Changing a nanobody against a Mammaliicoccus ATP-binding cassette protein

The target was an ATP-binding cassette domain-containing protein from Mammaliicoccus, or possibly one domain of it: MIKLVNVSKEHQRNQLLNNINLEIERGKVYGFKGRNGSGKTMLLRAILGLIKVDGQVIINDKALKFGAKYPLKVGVFIEKPSIITEFTALKNLKLVAALKGITDINVMTKYLVELGLDYKDKRKVRKYSLGMKQKVGIAQTLMGEPELIVLDEPTNALDRKSIEKLVQILERLKQQGCTILIASHQFEDIESVVDEVVHIEAGALE

The starting binder was a nanobody of 113 residues: DVQLQASGGGSVQAGGSLRLSCVASQNSFIKFVMGWYRQVPGSQRERVALIAGSVIDYAGSVEGRFTISRDNAKNSIYLQMNNLKPEDSAVYYCRAIGITDYWGQGTQVTVSS

A model of the two together, with the target as the first chain:
């Protein structure tokens, strides 16, 4: 599905990624393990074509050109949830659904409800706790069961019960054939769903 | 990273029109909620208009006067501003909301009475 060939990234003499070679197989869960600052987020950005890199990112046997349309249907959650805080959770879901061509409210709201939030809550997301905002961001990411799901630190601000629900959801999505990339510095939270572990230290694979 | 270039600002008399443009540096912008915000000195940025596919949202203060549109082939969104009022004077920013949150540099709109 995805292949990185000698992928490197340097910024102001800092080697952010150093000669990465990696192959992502369709329908598997890849866990990216490493400390904060190890290069996990930068590697995910490289896979998604969000940064310019040396080497090649190959998707379905075609080299990804920086700036070109991404060839996979993706759900992405990197760093912080990209939510519009002056809107309700439902309005945020409706905007994302419009980008994905989804019109069924049950499809729009499925993962928000599974994560324990009420999509009919009339409060603006600005009033939500960090954990509630995280759940909105995750629900947006998983909407429509995209073929590639990328989650950067998805368990941040979640309590144990919510982490367990997320893991159960990800297991189901794997069984449905979704390809899932998860970066976490608290790897034990997601370890049970991971098929392949990718160790990253100082911008390189171990 | 995605870069957003806003243009089309300028000076106009009240009742006039301007058209703002925002060009994204990457073709992936179709996966973003795109929009326009504006800011007067000393105030917070306020939402003007958002577009996501066929779904469009306007602030009440501009509804009926402003039209947001999108041209995916040119990686661009536009804001057609008609019947401009002095209170529309602000720096206008384009924003892309999706994978992460991107802002363009502002373009000044000045409406004289």
């Amino acid at each position: 599905m995805i292949k990185l060939v000698n992928v490197s990234k340097e910024h102001q003499r800092n080697q952010l990624l150093n000669n990465i070679n990696l192959e992502i197989e369709r329908g598997k869960v890849y866990g990216f393990k490493g400390r904060n600052g190890s290069g996990k987020t930068m590697l995910l950005r490289a896979i998604l074509g969000l940064i310019k890199v040396d080497g090649q990112v190959i998707i379905n046997d075609k080299a990804l050109k920086f700036g070109a349309k991404y060839p996979l249907k993706v759900g992405v959650f990197i760093e912080k949830p990209s939510i519009i805080t002056e809107f309700t959770a439902l309005k945020n879901l409706k905007l994302v659904a419009a980008l994905k061509g989804i019109t069924d409210i049950n499809v729009m709201t499925k993962y928000l409800v599974e994560l324990g939030l009420d999509y009919k809550d009339k409060r603006k997301v600005r009033k939500y706790s960090l954990g509630m905002k995280q759940k909105v961001g995750i629900a947006q990411t998983l909407m429509g069961e995209p073929e590639l799901i990328v989650l950067d630190e998805p368990t941040n601000a979640l309590d144990r019960k919510s982490i367990e629900k997320l893991v159960q959801i990800l297991e189901r999505l794997k069984q449905q054939g979704c390809t899932i990339l998860i970066a976490s510095h608290q790897f034990e939270d997601i370890e049970s769903v991971v098929d392949e572990v990718v160790h990253i230290e100082a911008g390189a694979l171990e | 990273d995605v870069q957003l270039q806003a243009s089309g600002g300028g000076s106009v008399q009240a009742g006039g029109s301007l058209r703002l443009s925002c060009v994204a540096s990457q073709n992936s912008f179709i996966k973003f909620v795109m929009g326009w915000y504006r800011q007067v000195p000393g105030s917070q940025r306020e939402r003007v208009a958002l577009i996501a596919g066929s779904v469009i949202d306007y602030a009440g203060s501009v509804e009926g006067r402003f039209t947001i549109s999108r041209d995916n082939a040119k990686n661009s969104i536009y804001l057609q501003m008609n019947n401009l009022k002095p209170e529309d004077s602000a720096v206008y920013y384009c924003r892309a909301i999706g994978i992460t949150d991107y802002w363009g540099q502002g373009t000044q709109v000045t409406v004289s009475s």

The site combined nonpolar target residues, including Ile84, Phe87 and the helical Leu95, Ala98 and Leu99, with the charged Lys91 and loop backbone around Gly67. Numbering is sequential along each chain and follows no antibody scheme. All structures and outcomes were computed predictions, and none was measured.

The first step gave the binder glutamate in place of both Ala52 and Gly53 in CDR2, and proline in place of Ile97 in CDR3. Ala52 had rested on target Leu95 and Leu99, Gly53 had grazed that helix, and Ile97 had met target Ser82 and Ile84. The predicted effect on binding was strongly unfavorable, so the starting design remained the current lead. The variant could not be placed reliably, though charge beside a nonpolar patch or a proline-constrained loop could have been responsible.

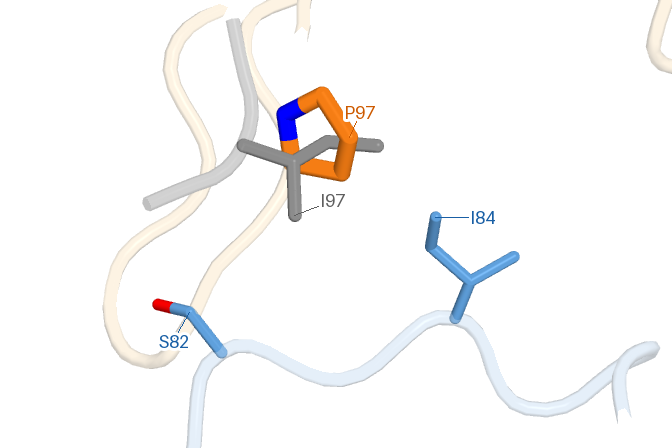
Proline (orange) in place of Ile97 (gray), laid onto the earlier pose beside target Ser82 and Ile84 (blue). These views use one predicted model apiece and draw its polar contacts as dashes; the text goes by what most predictions agree on, which may be fewer bonds.

The next step put serine in place of Lys31 and Asp57, and glycine in place of Tyr102. Asp57, in CDR2, had touched target Phe87 and formed a salt bridge with Lys91; the others had made only glancing contact. Together, these changes impaired modelled binding and were dropped. Ser57 offered target Lys91 just a hydrogen bond, probably a poor substitute for an opposite charge.

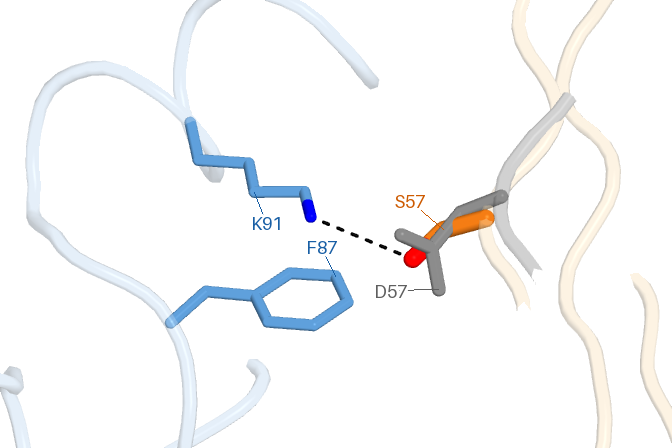
Serine in place of Asp57, with target Phe87 and Lys91.

Then came leucine in place of Ser28, which had no stable contact, and tyrosine in place of Gly98, whose CDR3 backbone hydrogen-bonded to target Ser82. The computed verdict was improvement, making this the current lead. Tyr98 kept that bond, lay against target Val96, Leu99 and Gln140, and bonded to the Gln140 backbone. Leu28 found no steady partner, so the added surface of the ring was the likelier cause.

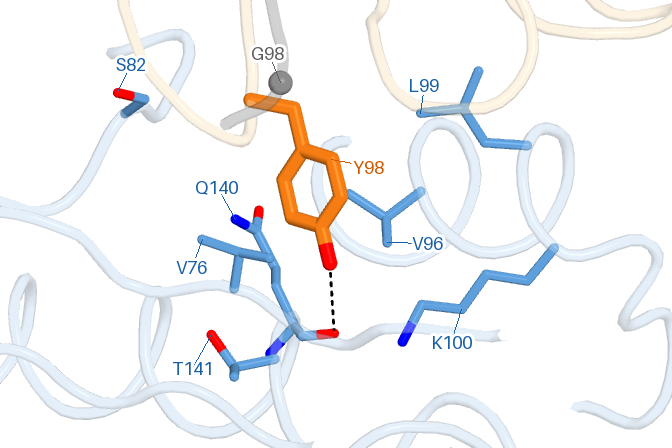
Tyrosine in place of Gly98, with target Ser82, Val96, Leu99 and Gln140.

Step four put glutamate in place of Lys31, glutamine in place of Phe32, leucine in place of Val55 and valine in place of Ile99. Lys31, Val55 and Ile99 had touched target Tyr70, Ala98 and Val76, respectively, while Phe32 had scarcely engaged. The predicted grip tightened, and all four changes were kept. Leu55 additionally reached target Leu95, and binder Leu28, Val99 and Thr100 met target Leu50. Better nonpolar packing may have helped, although no change was isolated.

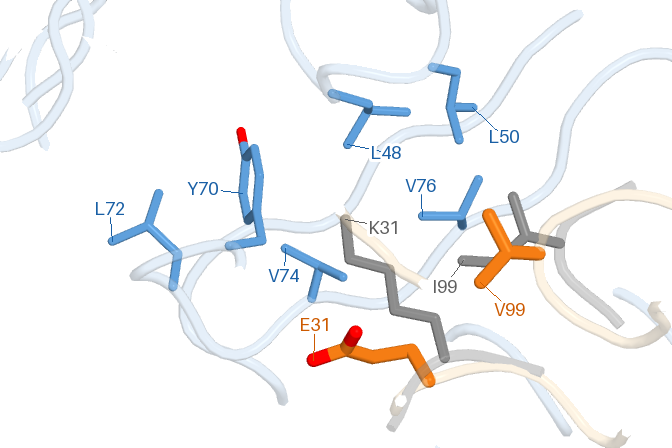
Valine in place of Ile99 and glutamate in place of Lys31, with target Leu50, Tyr70 and Val76.

Step five tried alanine in place of Leu28, phenylalanine in place of Ala52 and leucine in place of Ile97. On the target, the old residues had covered Leu50 and Tyr70, Leu95 and Leu99, and Ser82 and Ile84, respectively. The prediction flagged a large affinity loss, and the current lead stood. Ala28 moved to target Gly49 and Leu64, Phe52 added target Ala98, and Leu97 lost target Ser82. The bulky ring may have displaced the binder.

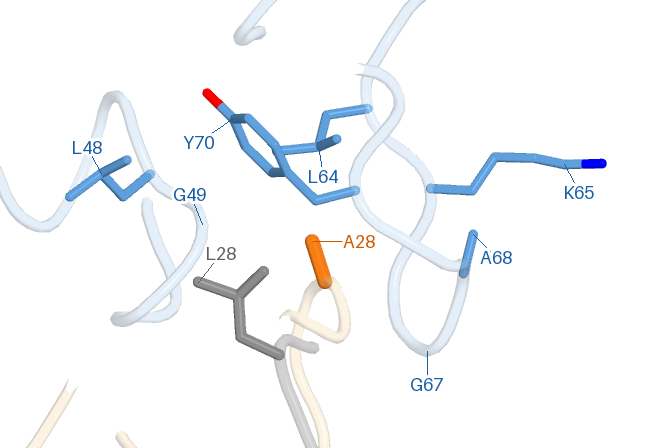
Alanine in place of Leu28 near target Gly49, Leu64 and Tyr70, with the old binder laid onto the new pose.

Next the binder received tyrosine in place of Leu50, serine in place of Gly53 and arginine in place of Tyr102. Its Leu50 had leaned on target Phe87, while the others had been peripheral. Expected affinity stayed about level, and nothing was kept. Tyr50 added target Ile84 and Ser53 met target Ala98, but Arg102 approached target Arg45, where repulsion may have offset those gains.

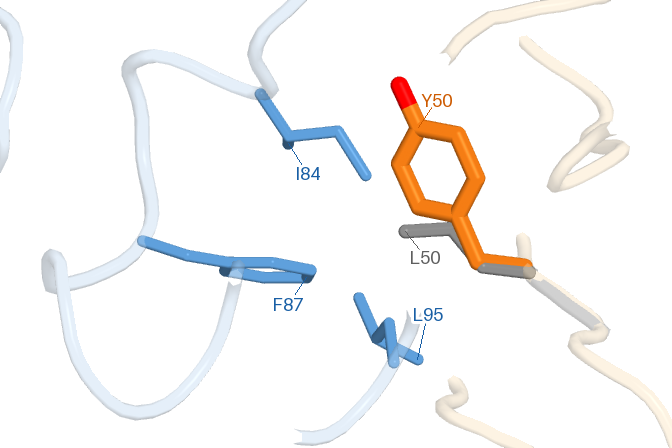
Tyrosine in place of binder Leu50, with target Ile84, Phe87 and Leu95.

Step seven put arginine in place of Asn27, methionine in place of Leu28 and valine in place of Ala52. In CDR1, Asn27 had hydrogen-bonded to the backbone of target Gly67 and Tyr70, and Leu28 had touched target Leu50 and Tyr70; Ala52 had faced the helix. The computed effect was unfavorable, and the variant was discarded. Arg27 and Met28 largely disengaged, while Val52 traded target Leu95 for Ala98. Losing the CDR1 anchoring plausibly contributed.

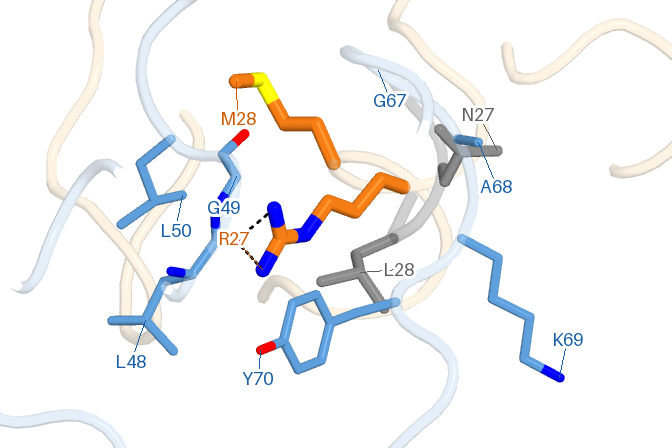
Arginine in place of Asn27 and methionine in place of Leu28 near target Gly67 and Tyr70, with the old binder laid onto the new pose.

Step eight brought aspartate in place of Leu55, which had covered target Leu95 and Ala98, and tryptophan in place of Arg95, which had brushed target Ile83. The pair weakened predicted binding and was dropped. Trp95 reached target Ile84, but Asp55 lost target Leu95. A short, charged side chain probably suited this nonpolar surface poorly.

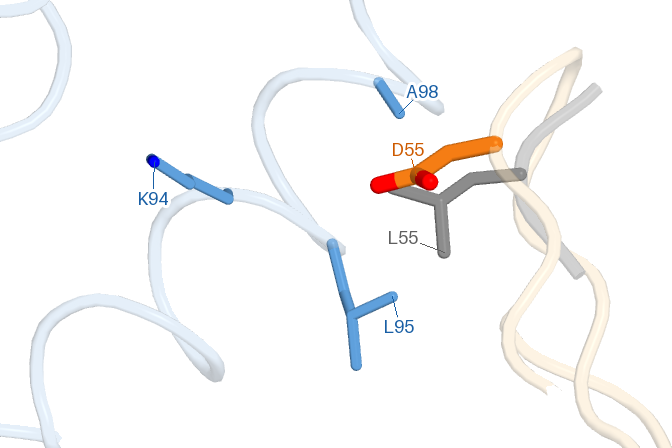
Aspartate in place of Leu55, with target Lys94, Leu95 and Ala98.

Step nine put leucine in place of Asn27 and Tyr98, and serine in place of Ala52 and Asp57. Asn27 had held the target's Gly67 loop, Ala52 its helix and Asp57 its Lys91, while Tyr98 had hydrogen-bonded to target Ser82, Lys100 and Gln140. The modelled verdict was severe impairment, leaving the current lead unchanged. Both serines made hydrogen bonds, but the salt bridge vanished and neither leucine engaged firmly. Several losses probably added up.

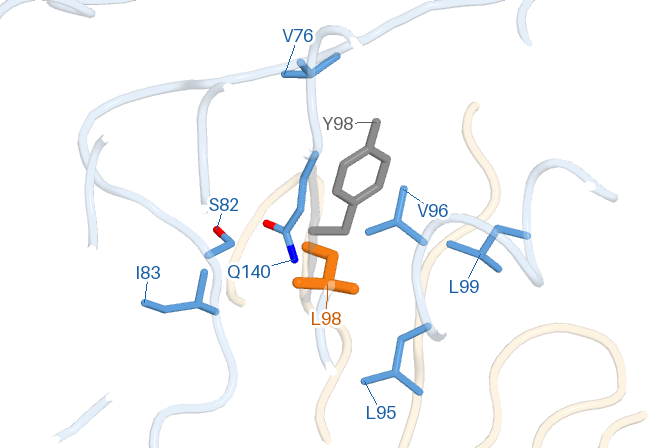
Leucine in place of Tyr98, with target Val76, Ser82, Val96 and Gln140.

Step ten gave the binder histidine in place of Leu50, phenylalanine in place of Tyr98 and arginine in place of Thr100. Their respective target partners had included Phe87, Lys100 and Gln140, and Leu50 and Ser82. The predicted grip loosened greatly, and none was kept. His50 shifted to target Ile84, and Phe98, lacking a hydroxyl, lost the bonds to target Lys100 and Gln140. Arg100 sat near target Arg45, so repulsion may have compounded the lost contacts.

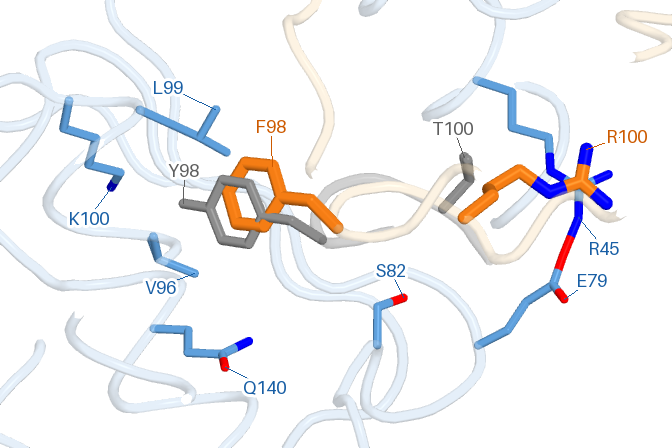
Phenylalanine in place of Tyr98 and arginine in place of Thr100, with target Arg45, Ser82, Val96 and Gln140.

Step eleven tried asparagine in place of Leu28, which had lain against target Leu50 and Tyr70, and leucine in place of Tyr102, which had skimmed target Arg45. The prediction flagged little difference in affinity, and the current lead stayed. Asn28 met target Gly49, and Leu102 had no lasting contact. New backbone bonds from binder Phe29 to target Ala68 and Tyr70 may have compensated for lost packing.

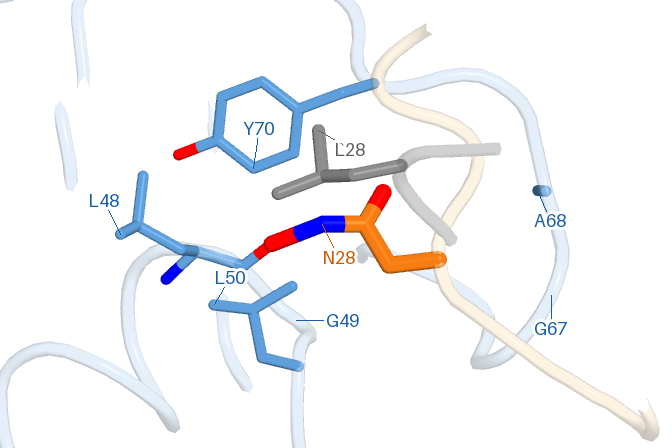
Asparagine in place of Leu28 near target Gly49, Leu50 and Tyr70, with the old binder laid onto the new pose.

Step twelve put leucine in place of Ile97, a neighbor of target Ser82 and Ile84, and lysine in place of the peripheral Tyr102. Affinity was expected to stay roughly put, and neither was adopted. Leu97 kept both partners and added target Ile83, while Lys102 made no steady contact. The similar nonpolar side chains apparently did much the same job at position 97.

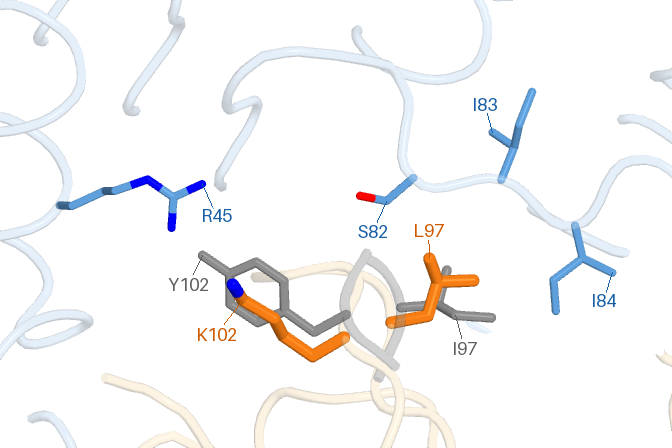
Leucine in place of Ile97 and lysine in place of Tyr102, with target Arg45, Ser82, Ile83 and Ile84.

Step thirteen brought tyrosine in place of Leu28, again beside target Leu50 and Tyr70, and valine in place of Ile30, which had touched target Lys69. The computed effect was essentially neutral, and the current lead held. Tyr28 added target Val74 and a bond to the Leu48 backbone, while Val30 let go of target Lys69. Gain and loss may have balanced.

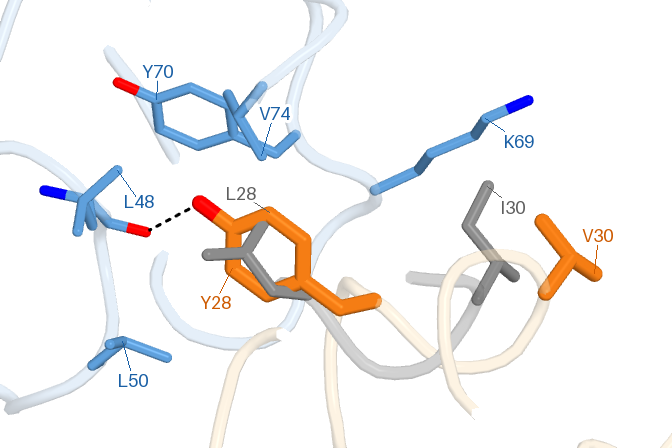
Tyrosine in place of Leu28 and valine in place of Ile30, with target Leu48, Lys69, Tyr70 and Val74.

Step fourteen put isoleucine in place of Val33, asparagine in place of Tyr98 and glycine in place of Thr100. Val33 had touched target Leu95 and Leu99, Tyr98 had spanned from target Ser82 to Lys100 and Gln140, and Thr100 had met target Leu50 and Ser82. The combination boosted predicted binding and became the current lead. Ile33 added target Ile84, Asn98 retained only target Leu99, and Gly100 kept the backbone bond to target Ser82. Binder Glu31 gained a salt bridge with target Lys100. Smaller CDR3 residues perhaps let CDR1 settle closer, outweighing the lost tyrosine contacts.

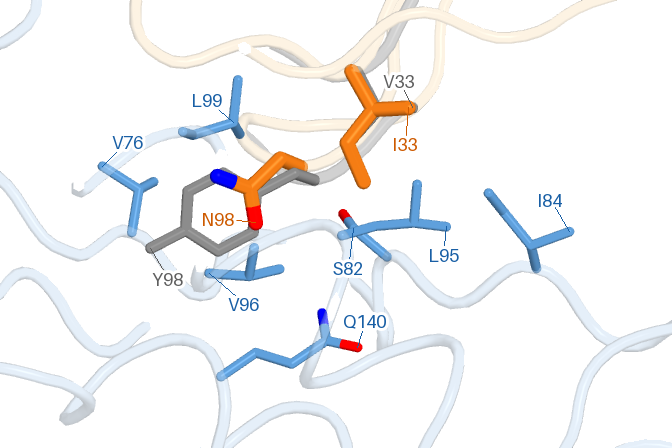
Asparagine in place of Tyr98 and isoleucine in place of Val33, with target Ile84, Leu95, Leu99 and Gln140.

Step fifteen tried valine in place of Leu28, aspartate in place of Glu31 and tyrosine in place of Gly100. Leu28 had touched target Leu48, Tyr70 and Val74, Glu31 had paired with target Lys100, and Gly100 had bonded to target Ser82. The modelled grip loosened, and the changes were dropped. Tyr100 met target Leu50, but Val28 and Asp31 lost their partners, possibly because they were too short or because the ring shifted the binder.

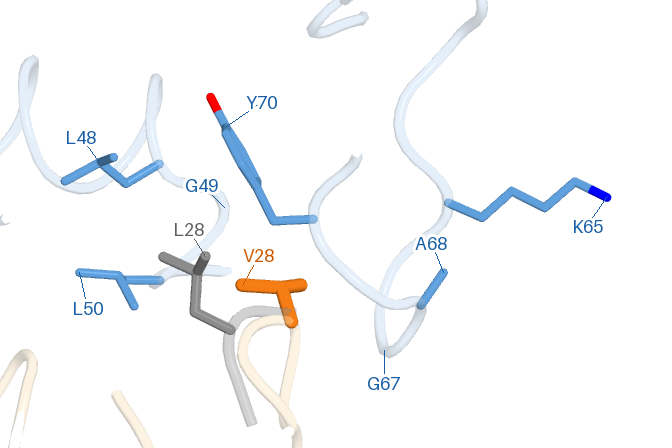
Valine in place of Leu28, with target Leu48, Leu50 and Tyr70.

The best design came from step fourteen, retained changes from steps three and four, and was predicted to bind far better than the start: DVQLQASGGGSVQAGGSLRLSCVASQNLFIEQIMGWYRQVPGSQRERVALIAGSLIDYAGSVEGRFTISRDNAKNSIYLQMNNLKPEDSAVYYCRAINVGDYWGQGTQVTVSS

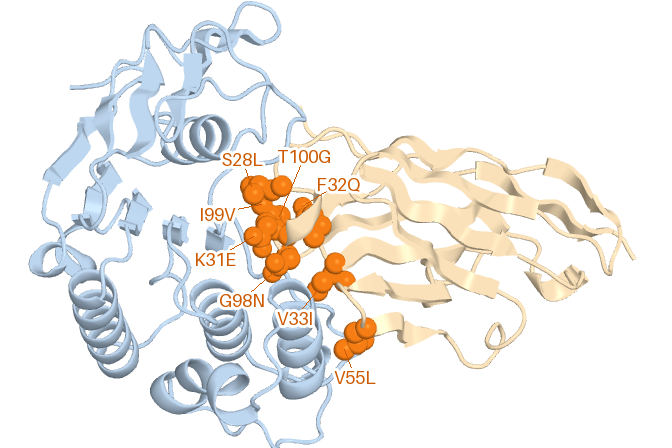
The final complex, with the target pale blue, the binder pale orange and side chains that differ from the start as orange spheres.

Overall, the predictions favored closely fitted nonpolar side chains: binder Ile33, Ala52 and Leu55 against the target's Leu95 helix, binder Leu50 and Ile97 on target Phe87 and Ile84, and binder Val99 on target Leu50 and Val76. Around these, they favored Asn27 bonding to the target's Gly67 loop, and acidic Glu31 and Asp57 opposite target Lys100 and Lys91. Binder position 28 accepted leucine and, in an earlier lead, tyrosine or asparagine. Position 98 did well with tyrosine, or with asparagine alongside Ile33 and Gly100. The predictions disfavored variants that replaced Ala52 or Asn27, removed either salt bridge, or put aspartate at binder position 55, proline at 97 or a large residue at 100. Because every step combined changes, each of these preferences remained an inference.